The target is the tail assembly chaperone from Arequatrovirus.

Target sequence: MASYSLDDIRAAADAKYSSTDITVDEKTTARLLNPLRLSKEKREELQGIQDRMDSEGVDQEALLAEAIMIVVDHPVKGKALLKAVAGDLAVLAQIFNTYIEGAQVGEASASAA

Starting nanobody, numbered sequentially along the chain: QVQLVESGGGLVQAGGSLRLSCAASESISSFNLMGWFRQAPGPEREFVATIGTFLGFRYYRNSVKGRFTISRDNAKNTVYLQMNNMKPEDTAVYYCAAAGSATFPDSEDYDYWGQGTQVTVSS

Computed backbone of the complex, before any changes:
Amino acid sequence: MASYSLDDIRAAADAKYSSTDITVDEKTTARLLNPLRLSKEKREELQGIQDRMDSEGVDQEALLAEAIMIVVDHPVKGKALLKAVAGDLAVLAQIFNTYIEGAQVGEASASAA
Amino acid sequence: QVQLVESGGGLVQAGGSLRLSCAASESISSFNLMGWFRQAPGPEREFVATIGTFLGFRYYRNSVKGRFTISRDNAKNTVYLQMNNMKPEDTAVYYCAAAGSATFPDSEDYDYWGQGTQVTVSS
Repeated sequence: MASYSLDDIRAAADAKYSSTDITVDEKTTARLLNPLRLSKEKREELQGIQDRMDSEGVDQEALLAEAIMIVVDHPVKGKALLKAVAGDLAVLAQIFNTYIEGAQVGEASASAA
Repeated sequence: QVQLVESGGGLVQAGGSLRLSCAASESISSFNLMGWFRQAPGPEREFVATIGTFLGFRYYRNSVKGRFTISRDNAKNTVYLQMNNMKPEDTAVYYCAAAGSATFPDSEDYDYWGQGTQVTVSS
């Protein structure tokens, strides 16, 4: 019979669901939190972005920037990242590609096999 | 083994429309990106459009913006390319592609490819 302390479980979660760190400059790193480490409210906000992204005529750059502010650990660092990106859709898209790969979020593949 | 199967190609007159489908053998959310490339007679596949499978952001080659729309249906494991106001220069074999990792939007970054479907636009 295996027994695990809550601290052991927390440590395993921290190691498995790590953040994606984006270095903006010498002093600033924006940390994008793994989706499974977001609060329920933040996960619901992300779902709202997904729904809005499917609408016609959306400002994708603005929605991706909003998504960054949802997942970043600190708003000041998120704003610094967004300023450095300067609305470049390709860079915003690549940030999220990197974020998803690093987080290994596999919602639709939960039934591996 | 991931399989991508394109359908919907054919002959269309200039100004017409076609809709391509790409059915995946597994959930499309298991990839980071899905997209379309095309190859006319010549050495390289040309990027057309991509969709991020998590947030659904879409990115297009400049020459097709406003004419082509990429979309997805997660329930059917399918990505679509709606091609409107088609021009003779759109004539090519169209390939569906998917990437399982973070990549740039060029053909070297895509891990999985379909066999292609011919699209011909007559003047």

All structures and outcomes here were computed rather than measured, with each mutation's effect inferred from a prediction of the interface.

S101E, in the binder's CDR3, was predicted to destabilize the complex. Ser101 had only grazed the target's Glu101, and with glutamate in its place the binder could not be positioned reliably. Repulsion between neighboring negative charges is a plausible cause. The starting design remained the template, the best design so far and the base for the next variant.

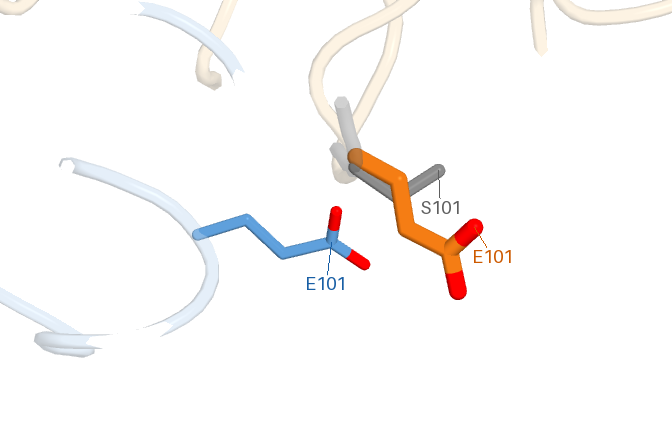
S101E laid onto the template's pose near target Glu101, with the old side chain gray, the new one orange and target residues blue. Throughout, dashed lines are the polar contacts of just the one model drawn; only those that persist from model to model count as bonds in the text.

Y59E, in CDR2, was expected to hurt and was set aside. The binder's Tyr59 had rested against Leu89 and Ala90 on a target helix, whereas the variant had no dependable binding pose. Those nonpolar side chains suit an aromatic ring and offer little to compensate a carboxylate for the water it would shed.

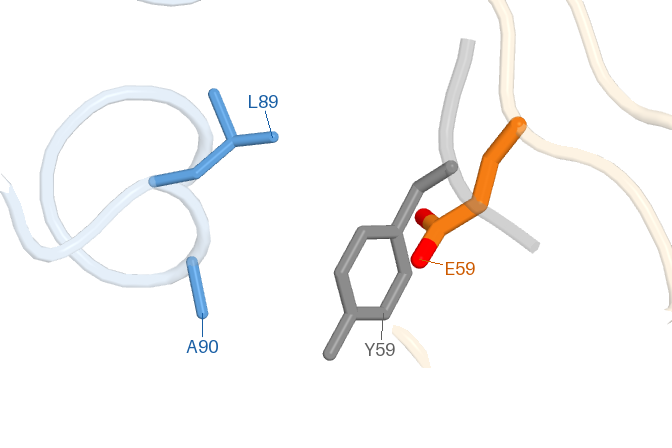
Y59E beside target Leu89 and Ala90.

The prediction for L55H, also in CDR2, was a destabilized complex. Leu55 had lain against the target's Gln50 and Phe96, and with histidine the placement of the binder became uncertain. A flat, polar imidazole was probably a poor substitute for a branched hydrocarbon next to the target's phenyl ring. Leucine stayed.

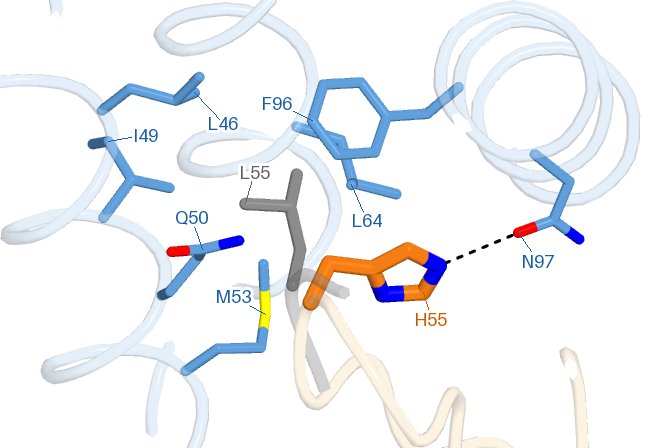
L55H among target residues including Leu46, Gln50, Met53 and Phe96.

At the neighboring position, F54D was expected to hurt. The binder's Phe54 had touched the target's Leu46 and Ile100 while its backbone formed a hydrogen bond with Gln50. No trustworthy pose emerged for the variant. Aspartate has the same backbone groups, so the likelier problem was a short, charged side chain where a large ring had covered nonpolar surface. The template was unchanged.

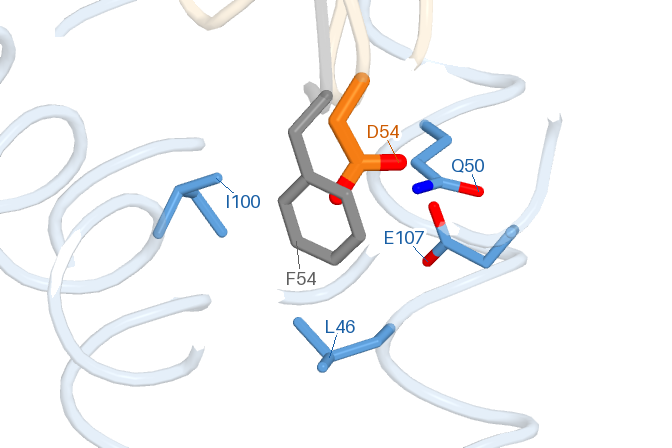
F54D laid onto the template's pose, with target Leu46, Gln50 and Ile100.

F57K was predicted to destabilize the complex and was not kept. Phe57 of CDR2 had nestled among the target's Met53, Leu64 and Ala93, bridging separate helical stretches. With lysine, the binder's position was poorly defined. Lysine's chain is partly nonpolar, but it lacks a ring's broad face, and its charged tip would be costly to bury here.

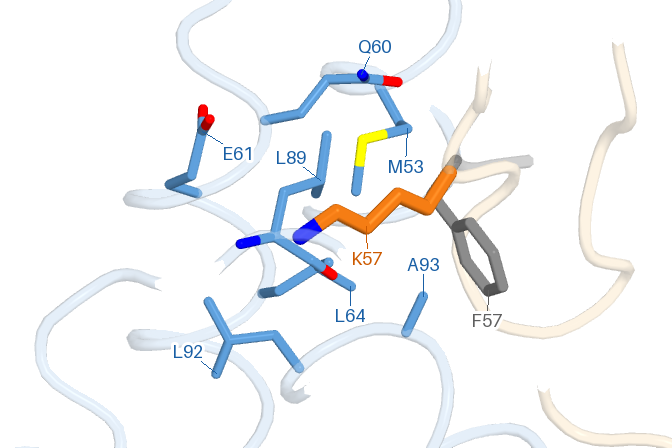
F57K laid onto the template's pose, with target residues including Met53, Leu64 and Ala93.

A102H, in CDR3, was expected to hurt. Ala102 had sat against the target's Asn97, with a hydrogen bond from its backbone to the target's Glu101. The variant could not be docked with any certainty. Where the main chain comes this close to a helix, there may simply be no room for histidine. Alanine was retained.

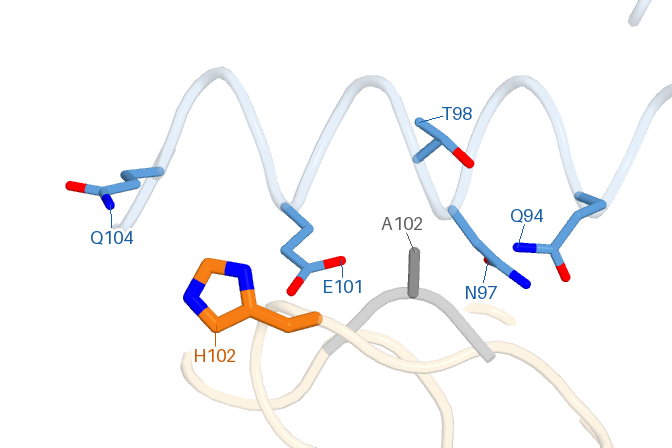
A102H laid onto the template's pose, with target residues including Asn97, Thr98 and Glu101.

N32V, in CDR1, was predicted to stabilize the complex. Asn32 had only brushed the target's Asn97, Ile100 and Glu101, whereas valine settled against all of them. Elsewhere, the backbone of the binder's Ser29 gained a hydrogen bond to the target's Gln104, and the binder's Leu55 reached the target's Leu46. Valine's compact, branched shape probably fitted this helix face better, with no polar amide to satisfy. This variant became the template.

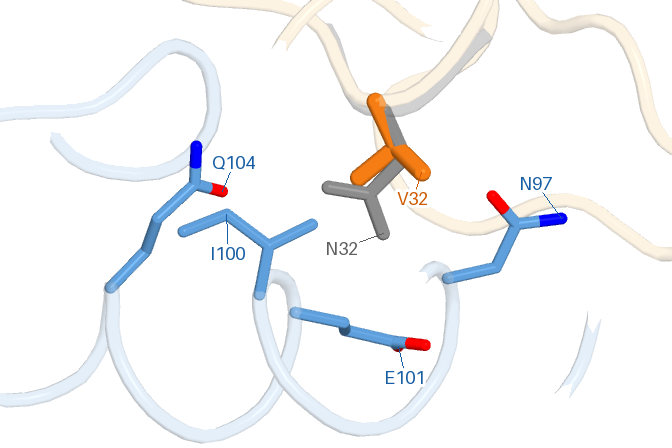
N32V next to target Asn97, Ile100, Glu101 and Gln104.

Added to that template, F57Y was expected to help. Tyrosine kept phenylalanine's contacts with the target's Met53, Leu64 and Ala93 and added a hydrogen bond to Asn97. The backbone of the binder's Thr103 also bonded to Asn97, although the binder's Leu55 lost touch with target Leu46, and its Ser101 with target Glu101. The likely benefit was a ring that still filled the nonpolar site while offering a hydroxyl to a polar neighbor. The template now carried N32V+F57Y.

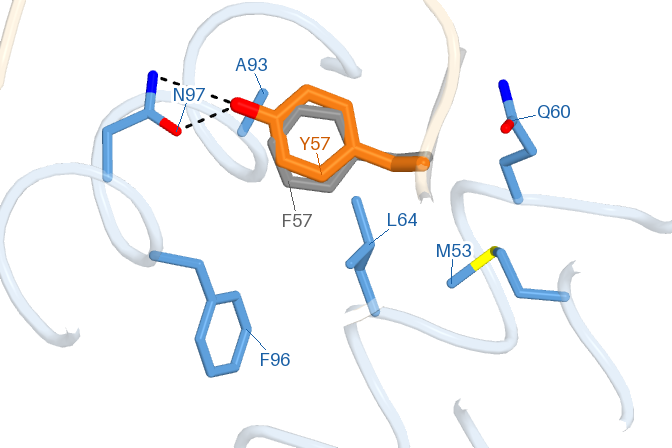
F57Y among target residues including Met53, Leu64, Ala93 and Asn97.

F104L, in CDR3, left the predicted stability about the same. The binder's Phe104 had leaned on the target's Gln94, and leucine did likewise while adding a backbone hydrogen bond to it. Either nonpolar side chain seemed adequate in this setting, and the extra bond brought no clear gain. The template kept phenylalanine.

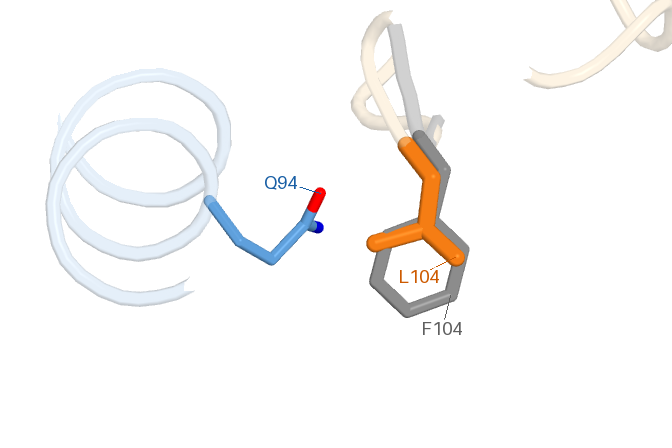
F104L beside target Gln94.

Y57M was predicted to destabilize the complex severely. Tyr57 had combined contacts to the target's Met53, Leu64 and Ala93 with its hydrogen bond to Asn97, and methionine left the binder without a reliable pose. Nonpolar character alone was apparently insufficient. Since phenylalanine had supported a pose without any hydroxyl, the loss of the rigid ring probably mattered as well as the loss of the bond. Tyrosine stayed.

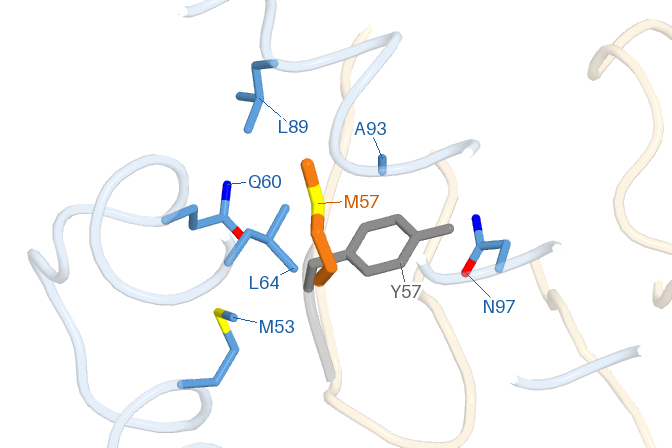
Y57M with target residues including Met53, Leu64, Ala93 and Asn97.

With L33H, in CDR1, the complex was predicted to become more stable. Histidine lay against the target's Asn97 just as leucine had, and the contact changes came elsewhere. The binder's Tyr57 gave up its contact with target Met53 and pressed against Asn97, a backbone hydrogen bond to Asn97 came from the binder's Ala102 instead of Thr103, and the binder's Phe104 met target Ala93.

A polar ring may be a better neighbor for an amide than leucine is, or it may have nudged the adjacent loops into a better fit. The contacts do not settle which. The mutation was carried forward, making the template N32V+L33H+F57Y.

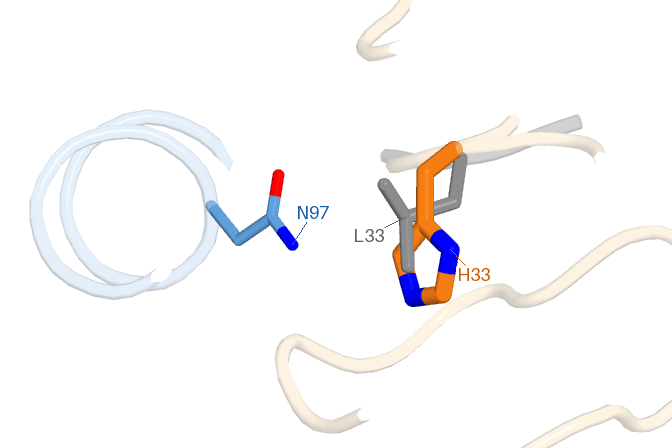
L33H beside target Asn97.

On this template, F104L was expected to hurt. Phe104 now touched the target's Ala93, but leucine sat against Gln94 instead. The binder's Ala102 gained a contact with the target's Glu101 and lost its backbone hydrogen bond to Asn97. The same mutation had been neutral before L33H, which suggests that the ring had become useful in holding the adjusted CDR3 in place. A substitution's effect can depend on its background. Phenylalanine was kept.

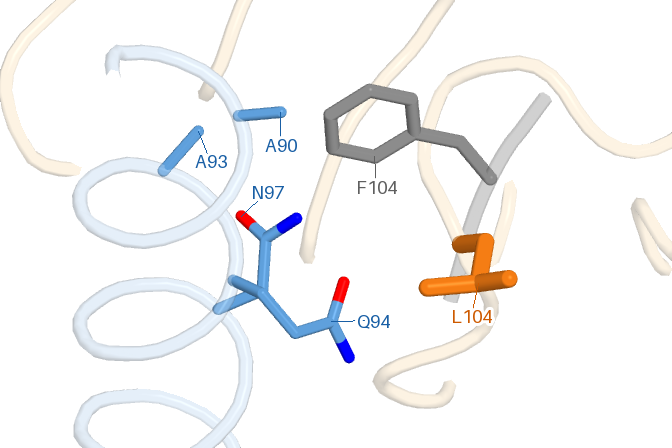
F104L with target Ala90, Ala93, Gln94 and Asn97.

Y57M, made this time with His33 present, was expected to hurt badly. Tyr57 had been in contact with the target's Leu64, Ala93 and Asn97, and hydrogen-bonded to the last of these. Methionine again gave no credible pose, so the changes around Asn97 had evidently not made the tyrosine dispensable. The variant was dropped.

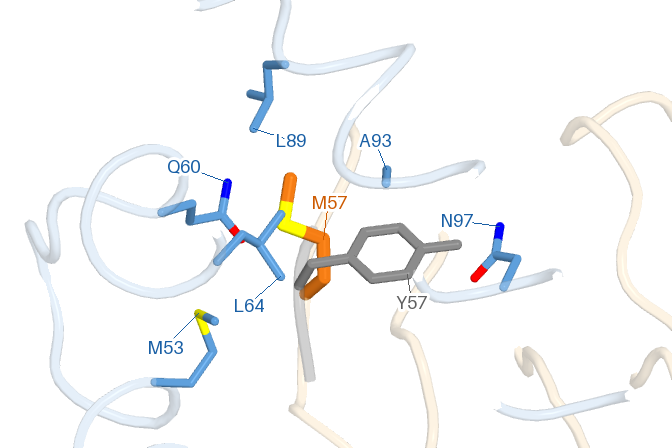
Y57M near target residues including Leu64, Ala93 and Asn97.

For Y57G, the predicted destabilization was large. Glycine removed the whole side chain that had reached the target's Leu64, Ala93 and Asn97, and the binder could no longer be placed with assurance. It would presumably leave a gap in the interface and make CDR2 more flexible too. The template stood.

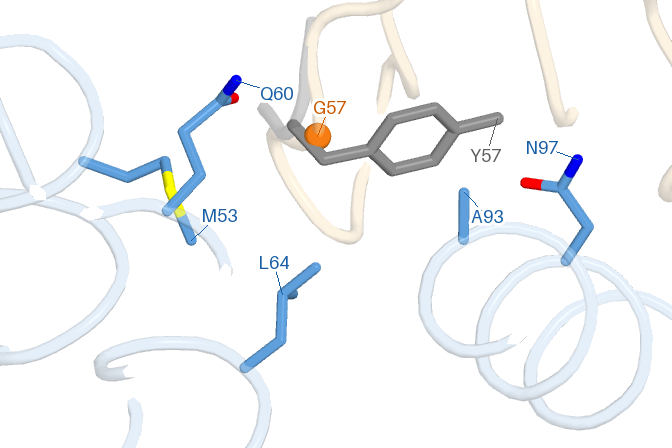
Y57G laid onto the template's pose, with target residues including Leu64, Ala93 and Asn97.

G100T, in CDR3, made no appreciable difference to the predicted stability. Glycine and threonine alike only skimmed the target's Glu101. The position seemed to have room for a small side chain without giving it anything useful to do, and the template retained glycine.

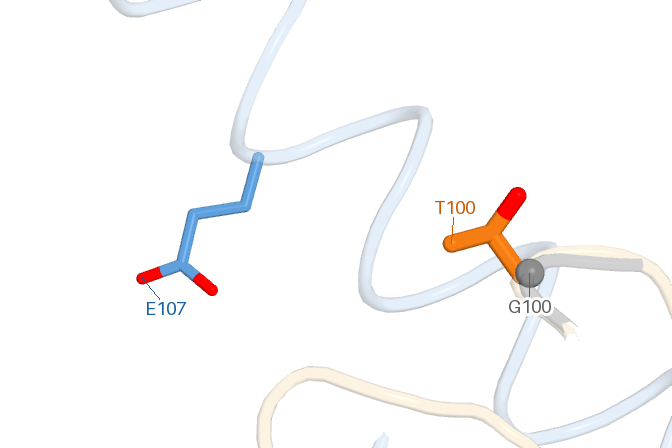
G100T shown with target Glu107.

Y57H was predicted to destabilize the complex strongly and was discarded. Tyrosine's contacts with the target's Leu64, Ala93 and Asn97 gave way to an uncertain pose. Histidine is aromatic and can form hydrogen bonds, but it is shorter and more polar. It probably could neither cover the nonpolar surface as phenylalanine and tyrosine did nor reach Asn97 in the same way.

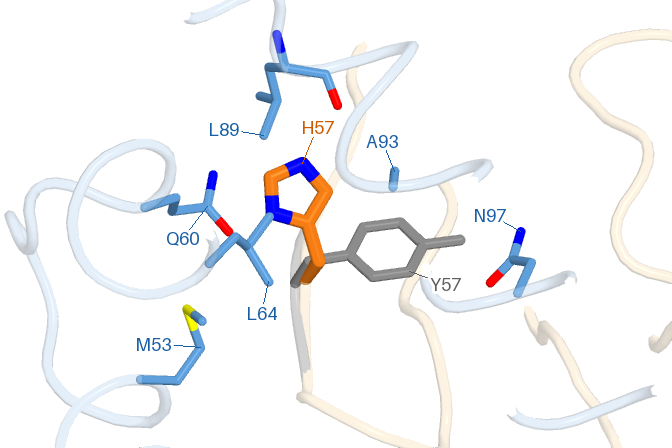
Y57H among target residues including Leu64, Ala93 and Asn97.

R58L, in CDR2, was expected to hurt considerably. The side chain of the binder's Arg58 had donated a hydrogen bond to the backbone of the target's Met53, near the end of a helix, while its own backbone bonded to the target's Gln60. Leucine preserved only the bond to Gln60. Carbonyls at a helix end often lack partners, and arginine's long, positively charged side chain is well suited to them, which may explain the cost. Arginine stayed.

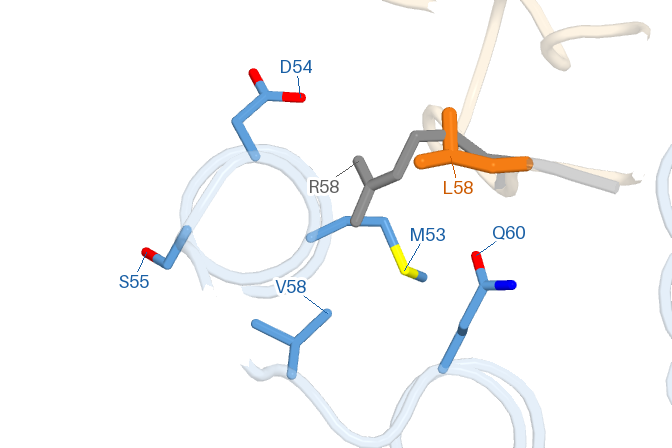
R58L with target Met53, Asp54, Ser55, Val58 and Gln60.

A large destabilization was predicted for V32A. In the template, Val32 lay against the target's Asn97 and Glu101, but alanine made no lasting contact. The binder's Tyr57 also lost its close fit against target Asn97, and its Tyr59 lost target Ala90. Together with the earlier gain over asparagine, this suggests that position 32 needed enough nonpolar bulk to reach the helix, and that this contact helped seat CDR2. Valine was retained.

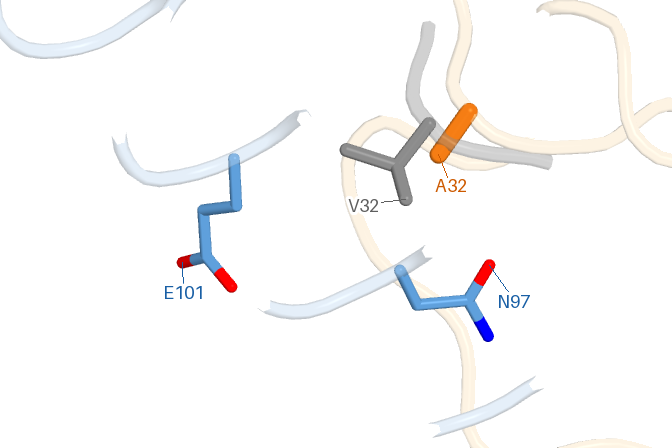
V32A next to target Asn97 and Glu101.

R58Y was expected to hurt greatly. Tyrosine kept the backbone hydrogen bond to the target's Gln60 and added contacts with Gln60 and the target's loop residue Val58, but arginine's bond to the Met53 backbone was gone. Both replacements at this position lost that bond and the positive charge, so extra surface contact apparently could not stand in for them. The variant was not adopted.

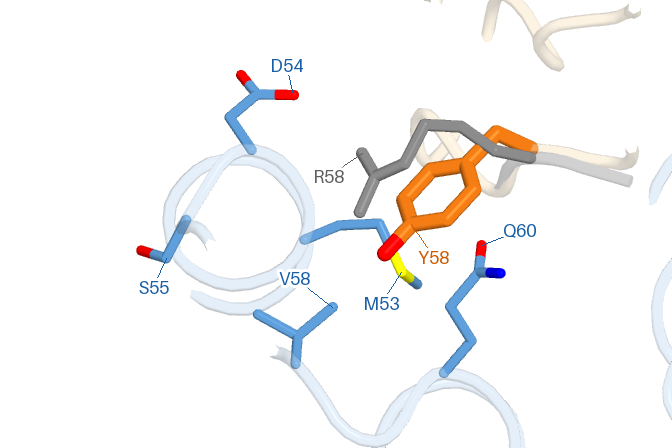
R58Y with target Met53, Asp54, Ser55, Val58 and Gln60.

The best design overall was N32V+L33H+F57Y. It was predicted to form a far more stable complex than the starting nanobody, and its interface was modelled with confidence.

Final sequence: QVQLVESGGGLVQAGGSLRLSCAASESISSFVHMGWFRQAPGPEREFVATIGTFLGYRYYRNSVKGRFTISRDNAKNTVYLQMNNMKPEDTAVYYCAAAGSATFPDSEDYDYWGQGTQVTVSS

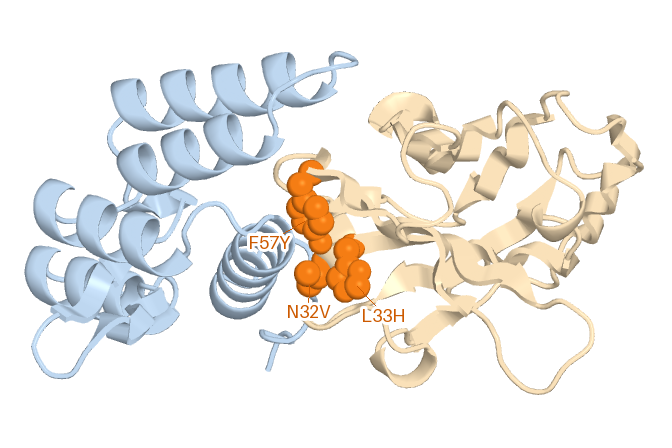
The whole final complex, with the target pale blue, the binder pale orange and the side chains that differ from the start as orange spheres.

The predictions favored a binder that covers this target's nonpolar helical surface with large CDR2 side chains. In the final model, the binder's Phe54 met the target's Leu46, Phe96, Tyr99 and Ile100, its Leu55 met Gln50, Leu64 and Phe96, and its Tyr59 met Leu89 and Ala90. Position 57 called for a six-membered aromatic ring against target Leu64 and Ala93, preferably tyrosine with its hydrogen bond to Asn97. Position 58 favored arginine, which could bond to the target's Met53 backbone. The framework's Arg72 formed a salt bridge with target Asp54 in both the starting and final models, though its contribution was never tested.

Around the target's Asn97 and Glu101, the predictions favored a branched nonpolar valine at binder position 32 and histidine at 33. They also favored a small alanine at 102, whose backbone bonded to the target's Gln94, Asn97 and Glu101. With His33 present, phenylalanine was preferred at binder position 104, against target Ala93, while position 100 accepted glycine or threonine.

The changes to avoid, by these predictions, were charged or more polar replacements at binder positions 54, 55 and 59, and lysine, methionine, histidine or glycine at 57. Also disfavored were a nonpolar or aromatic substitute for Arg58, a smaller side chain at 32, a bulky one at 102, and an acidic one at 101 facing the target's own glutamate.